The starting design was a 112-residue nanobody (VHH) against ORF9, possibly a single domain of that protein. Nothing here was made or tested in a lab: every structure and every effect on binding is a prediction.

The target sequence: MAKNRSKKAARFGAFAERAAFGRYGLEPDRDSWHDARDRDGRPWDVKACMLSRDSARFRLWADQHSRLRSEGGGYVFVGYLPRGSGIQVKQMRTVRAASITAEFYTAGNHAKGDQLKIPPRAVFVR

The starting nanobody: EVQLVESGGGLVQAGGSLRLSCVASGITIKKDTMAWYRQPPGNERDWVATIIMESTTYADSVKGRFTVSRDNAKNTLYLQMNSLEPEDTATYYCWDVEHRIWGQGTLVTVSS

Residues are numbered sequentially along each chain, without an antibody numbering scheme.

The nanobody sat against a helical stretch of the target. Thr33 in CDR1 touched the target's Arg18, which also formed a salt bridge with Glu98 in CDR3. From CDR2, Ile52 and Met53 leaned on target Phe15, while CDR3's Val97 met target Phe21. The binder's Tyr37, Trp47 and Thr50 hydrogen-bonded to the target backbone around Gly22, and its Arg100 reached the backbone of Pro28 in a target loop.

The first design carried p.Glu54Gly, replacing a CDR2 glutamate that had no lasting contact with the target. The swap was predicted to strengthen binding greatly, and this became the parent sequence. Gly54 only grazed target Arg83, Gly86 and Ile87, but its neighbors gained more. Met53 packed on Gly86 and made a backbone-to-backbone hydrogen bond with Ile87, while Ile52 traded target Phe15 for Ile87. Glycine, with no side chain and unusual backbone freedom, probably let CDR2 settle against this target strand.

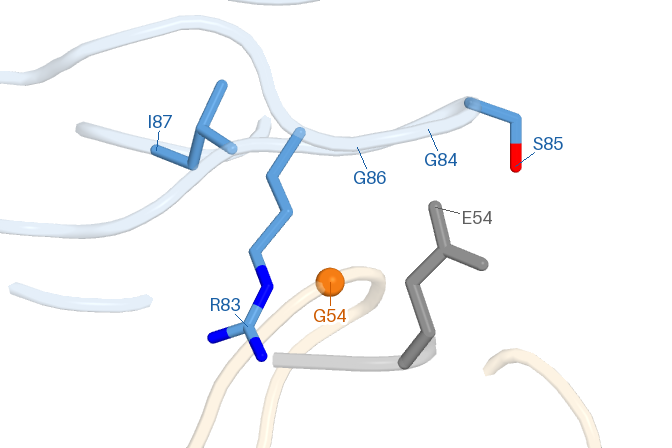
The p.Glu54Gly swap beside target residues Arg83 to Ile87, with the old side chain in gray, the new residue in orange and the target in blue. In every panel, a dashed line is a polar contact in that particular model; some don't hold up in repeat predictions, and the text doesn't count them.

Further along CDR2, p.Thr57Leu changed a threonine that rested on target Val89. The calculation favored it, and it joined Gly54 in the parent sequence. Leucine kept the same partner, and its larger, nonpolar side chain likely suited the valine better. Elsewhere, the binder's Trp95 picked up target Glu27, and Thr50 recovered its hold on target Gly22.

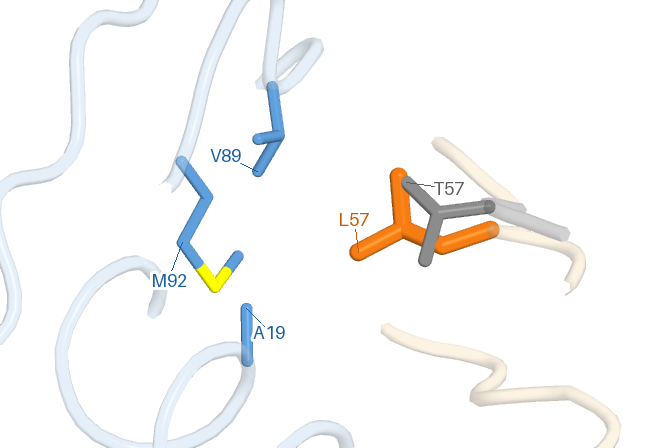
The p.Thr57Leu swap with target Ala19, Val89 and Met92.

In CDR1, p.Thr28Ser trimmed a methyl group from a residue with no stable target contact. Predicted binding stayed about the same, and the swap was not kept. Serine found no partner either, as expected away from the interface.

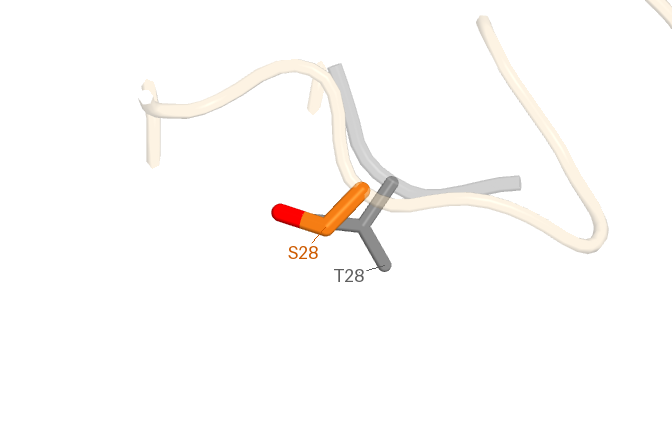
The p.Thr28Ser swap, with no target residue near enough to draw.

Next, p.Gly54Glu restored glutamate where glycine had been brushing target Arg83 and Ile87. This was strongly disfavored by the calculation. Glutamate made no lasting contact, despite the nearby positive charge. Met53 lost its backbone bond to target Ile87, Ile52 slipped back to target Phe15, and Glu98 lost its packing on target Arg18. The earlier rearrangement had essentially been undone.

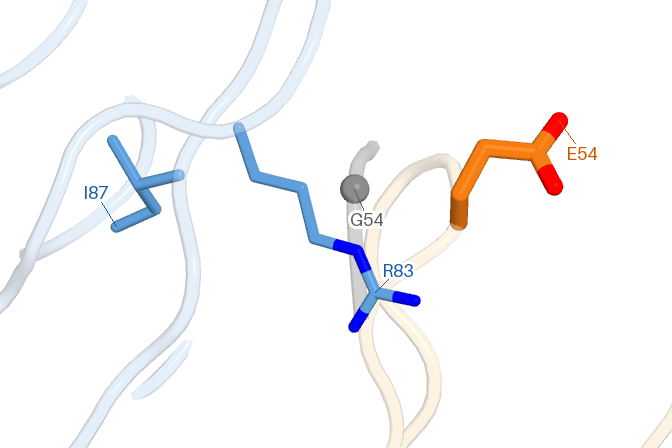
The p.Gly54Glu swap with target Arg83 and Ile87.

With p.Gly54Val, the same lightly touching glycine became a small, branched hydrophobic residue. Binding was predicted to weaken sharply. Valine just grazed target Arg83, and both Ile52 and Met53 lost their links to target Ile87, suggesting that glutamate's charge had not been the main problem.

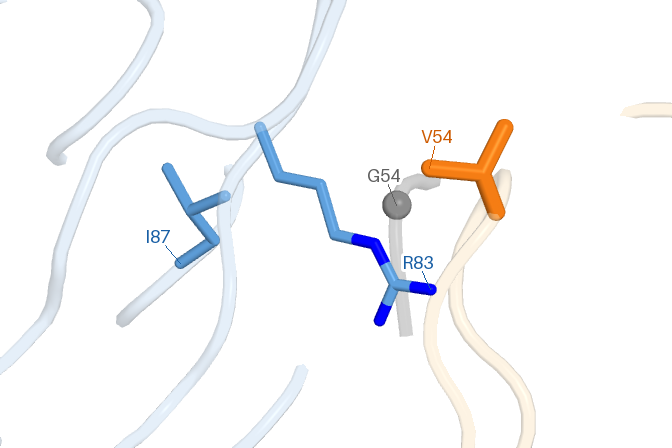
The p.Gly54Val swap with target Arg83 and Ile87.

Another design, p.Gly54Gln, put a neutral polar side chain in that spot beside target Arg83 and Ile87. The calculation again disfavored it heavily. Glutamine hardly reached Arg83, Ile52 moved to target Phe15 and Arg18, and Met53's backbone bond disappeared. Such different side chains causing the same losses pointed to a need for glycine's size or flexibility.

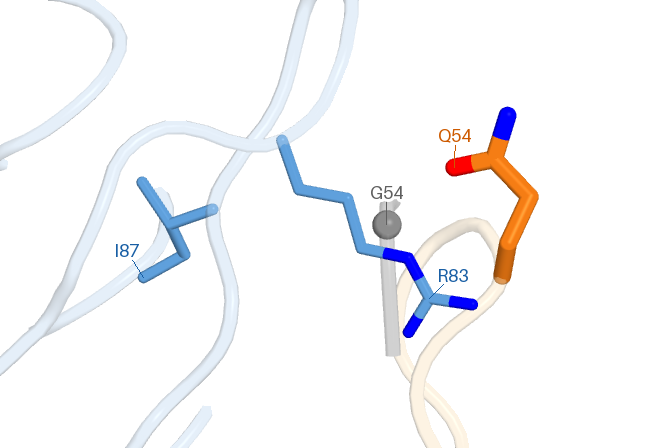
The p.Gly54Gln swap with target Arg83 and Ile87.

The pair p.Gly54Glu + p.Val97Pro changed both that glycine and the CDR3 valine lying against target Phe21. Together they were predicted to weaken binding greatly, and no reliable bound arrangement emerged. Proline might have strained CDR3, but glutamate alone had already been costly, so proline's share was unknown.

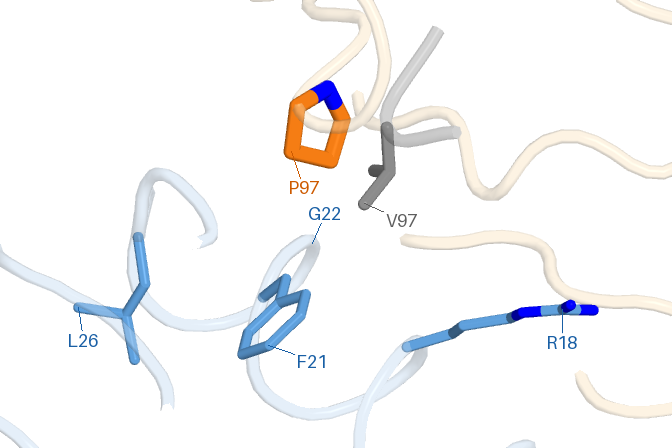
The p.Val97Pro swap with target Arg18, Phe21, Gly22 and Leu26.

In CDR3, p.Arg100Ile replaced an arginine that hydrogen-bonded to the backbone of target Pro28 but lay close to the like-charged target Arg30. The calculation showed no real preference, so the parent sequence stood. Isoleucine packed on target Glu27 and Pro28. That packing and the relief of repulsion may have offset the lost hydrogen bond.

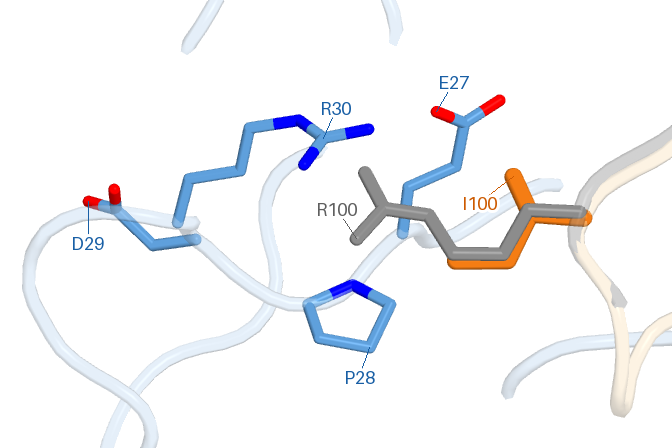
The p.Arg100Ile swap with target Glu27, Pro28, Asp29 and Arg30.

Two CDR2 swaps came together in p.Thr50Ile + p.Gly54Asn. The threonine had packed on target Gly22 and bonded to its backbone, while the glycine skimmed target Arg83 and Ile87. Predicted binding weakened substantially. Ile50 touched target Ala19, Gly22 and Arg23 but had no hydroxyl for the bond, and Asn54 only brushed Arg83. The links to target Ile87 vanished, as did Trp95's contact with target Glu27. The pattern resembled the other glycine replacements, though neither swap was tested alone.

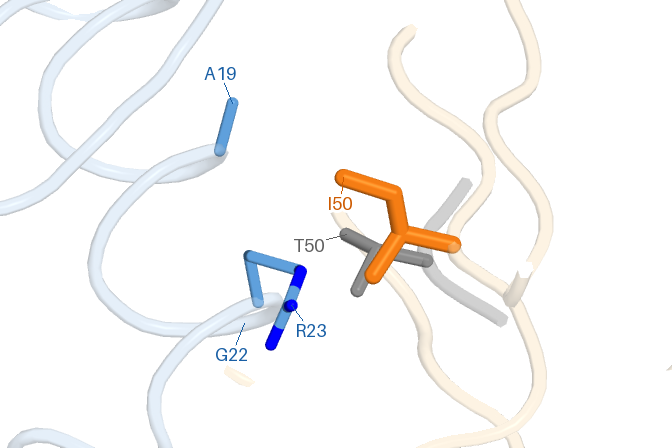
The p.Thr50Ile swap with target Ala19, Gly22 and Arg23.

Aromatic side chains arrived with p.Met53Phe + p.His99Tyr. Met53 had packed on target Phe15 and Gly86 and bonded to the Ile87 backbone, whereas His99 in CDR3 had no regular partner. The calculation disfavored this design. Phe53 kept methionine's contacts and added target Ser85, and Tyr99 remained unengaged. A salt bridge from framework Glu44 to target Arg39 was lost, but the local contacts offered no clear explanation.

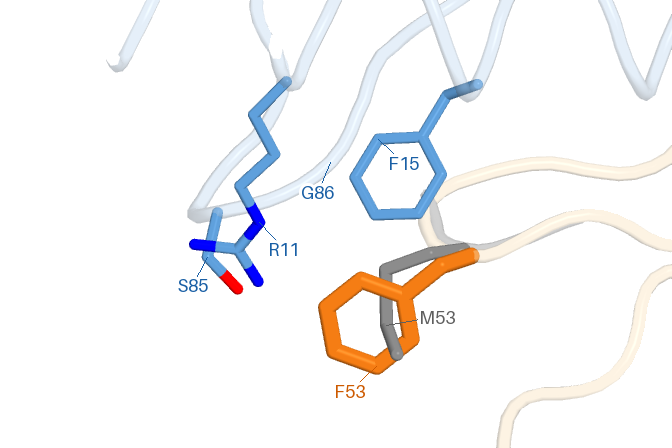
The p.Met53Phe swap with target Arg11, Phe15, Ser85 and Gly86.

In p.Gly54Tyr + p.Val97Ser, the glycine near target Arg83 and Ile87 became bulky, and the valine on target Phe21 became small and polar. The pair was predicted to weaken binding severely, leaving no dependable pose. Crowding at the strand and poorer hydrophobic packing were both plausible, but could not be separated.

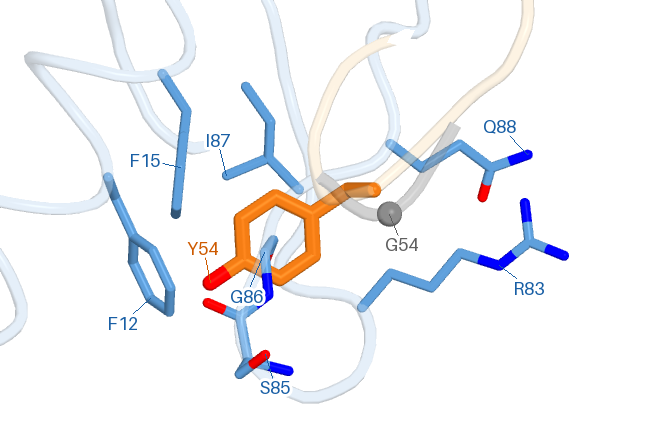
The p.Gly54Tyr swap, overlaid on the parent's pose, with target Phe12, Phe15, Arg83 and Ser85 to Gln88.

A single swap, p.Met53Ile, revisited the methionine that lay on target Phe15 and Gly86 and bonded to Ile87. It left predicted binding essentially unchanged and was not carried forward. Isoleucine preserved all those contacts, probably because it offered similar nonpolar bulk and the hydrogen bond needed only the backbone.

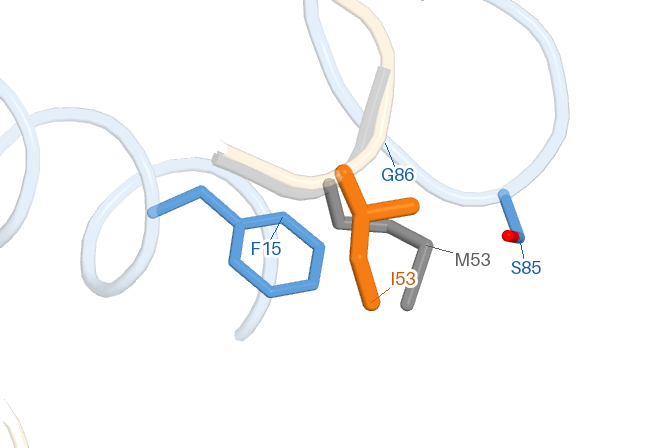
The p.Met53Ile swap with target Phe15, Ser85 and Gly86.

The design p.Thr33Ser + p.Leu57Lys altered the CDR1 threonine touching target Arg18 and the CDR2 leucine touching target Val89. The calculation came out strongly against it and could not place the nanobody with confidence. Lysine's charge would be a poor match for valine, and serine offers less packing surface, so either or both may have contributed.

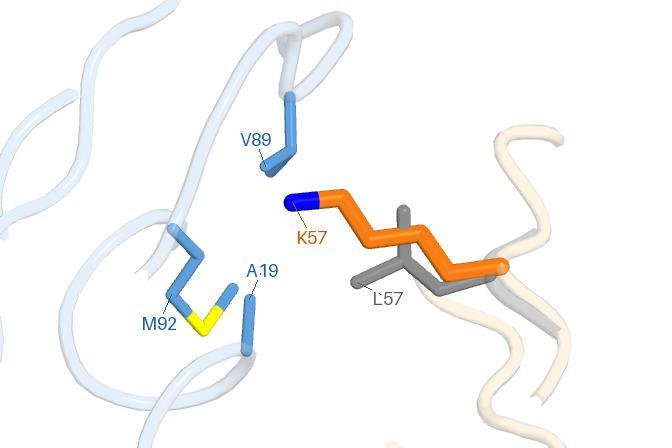
The p.Leu57Lys swap, overlaid on the parent's pose, with target Ala19, Val89 and Met92.

Then came p.Ile52Tyr + p.Arg100Gln. Ile52 had nestled against target Ala19 and Ile87, and Arg100 had bonded to target Pro28 near Arg30. Binding was predicted to weaken greatly, with no trustworthy pose. Since position 100 had tolerated isoleucine, a tyrosine too large for the space between helix and strand was the likelier cause, though this was not isolated.

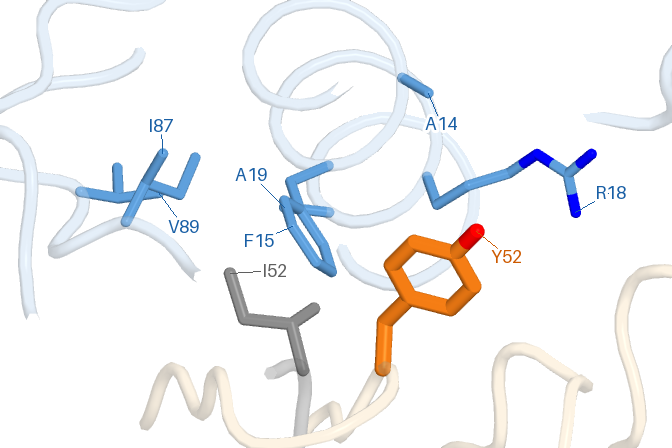
The p.Ile52Tyr swap with target Ala14, Phe15, Arg18, Ala19, Ile87 and Val89.

The pair p.Ile52Leu + p.Glu98Asp reshaped that same isoleucine on target Ala19 and Ile87 and shortened the glutamate salt-bridged to target Arg18. This design was favored by the calculation and became the parent sequence. Leu52 reached target Phe15 while holding Ala19 and Ile87, and Asp98 kept the salt bridge. Ser55 gained a hydrogen bond to the backbone of target Val89, and Val97 added packing on Arg18, although Thr50 let go of target Gly22. The fit across helix and strand seemed closer, but the credit belonged to the pair.

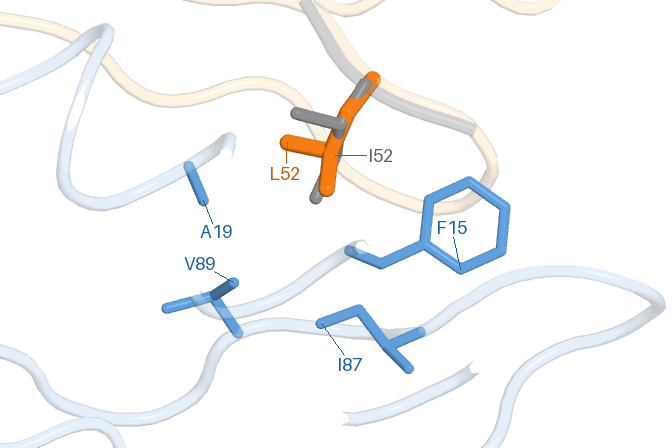
The p.Ile52Leu swap with target Phe15, Ala19, Ile87 and Val89.

On this new background, p.Gly54Glu replaced a glycine whose backbone now hydrogen-bonded to target Arg83. It was predicted to weaken binding, though less drastically than before. Glutamate packed on target Arg83 and Gly86, and Thr50 regained its bond to target Gly22. However, Met53 and Ser55 lost their bonds to target Ile87, and Arg100 lost its bond to target Pro28. The added packing apparently could not repay those losses.

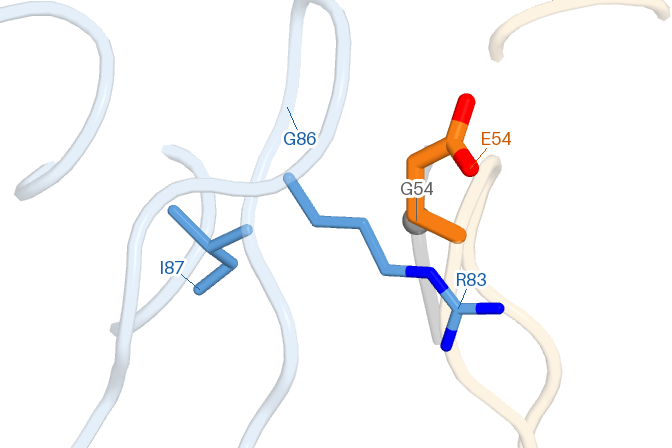
The p.Gly54Glu swap with target Arg83, Gly86 and Ile87.

Next door, p.Ser55Gly removed a CDR2 serine side chain that hydrogen-bonded to the backbone of target Ile87 and Val89. The calculation disfavored it by a wide margin. The nanobody shifted, leaving Gly55 faintly touching target Thr101 and Ala102. Leu52, Glu44 and Trp95 lost their packing on target Ala19, Arg39 and Glu27, respectively. The serine's hydroxyl had probably anchored CDR2 to the strand.

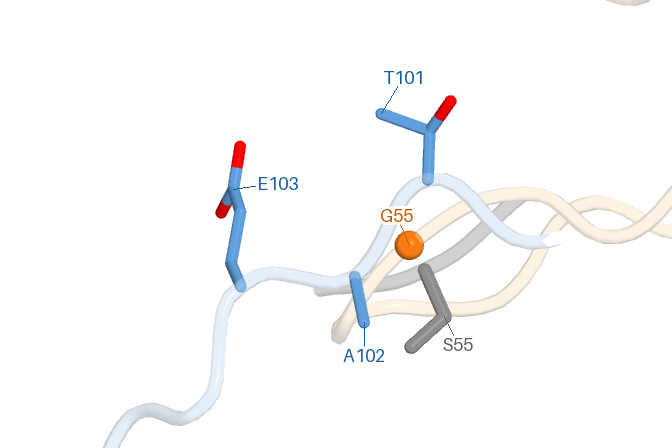
The p.Ser55Gly swap, with the previous binder overlaid on the new pose, beside target Thr101, Ala102 and Glu103.

The best design overall was p.Ile52Leu + p.Glu54Gly + p.Thr57Leu + p.Glu98Asp. It was predicted to bind far more strongly than the starting nanobody, with a confidently modelled interface.

Its sequence: EVQLVESGGGLVQAGGSLRLSCVASGITIKKDTMAWYRQPPGNERDWVATILMGSTLYADSVKGRFTVSRDNAKNTLYLQMNSLEPEDTATYYCWDVDHRIWGQGTLVTVSS

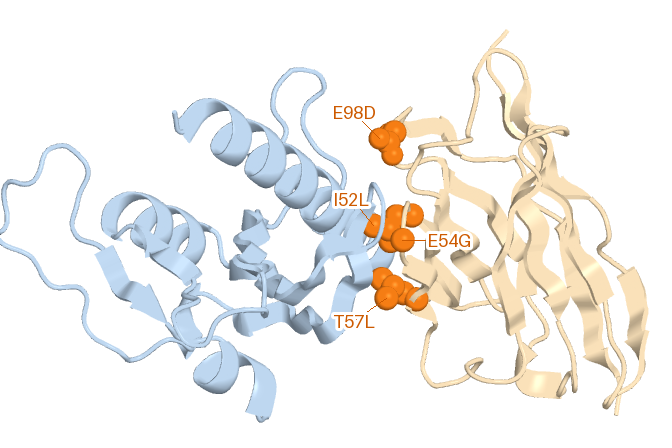
The final complex, with the target in pale blue, the binder in pale orange and the side chains that differ from the start as orange spheres.

For this target, the predictions favor a CDR2 that lies close along the strand at Ile87 and Val89. That calls for glycine at binder position 54, a hydrogen-bonding serine at 55 and a backbone bond from 53, where methionine and isoleucine served equally. They also favor medium-sized nonpolar side chains: leucine at 57 against target Val89, and leucine at 52, as tested alongside Asp98, against target Phe15, Ala19 and Ile87.

Along the target helix, the favored designs kept an acid at binder position 98 for Arg18, Val97 against Phe21, and framework Tyr37 and Trp47 around Gly22 and Arg23. Binder positions 28 and 100 tolerated the single swaps tried there. The clearest things to avoid are a side chain at 54 and the loss of serine at 55. Aromatics at 52 or 53, lysine at 57, and proline or serine at 97 also deserve caution, though each was disfavored only in combination with another swap.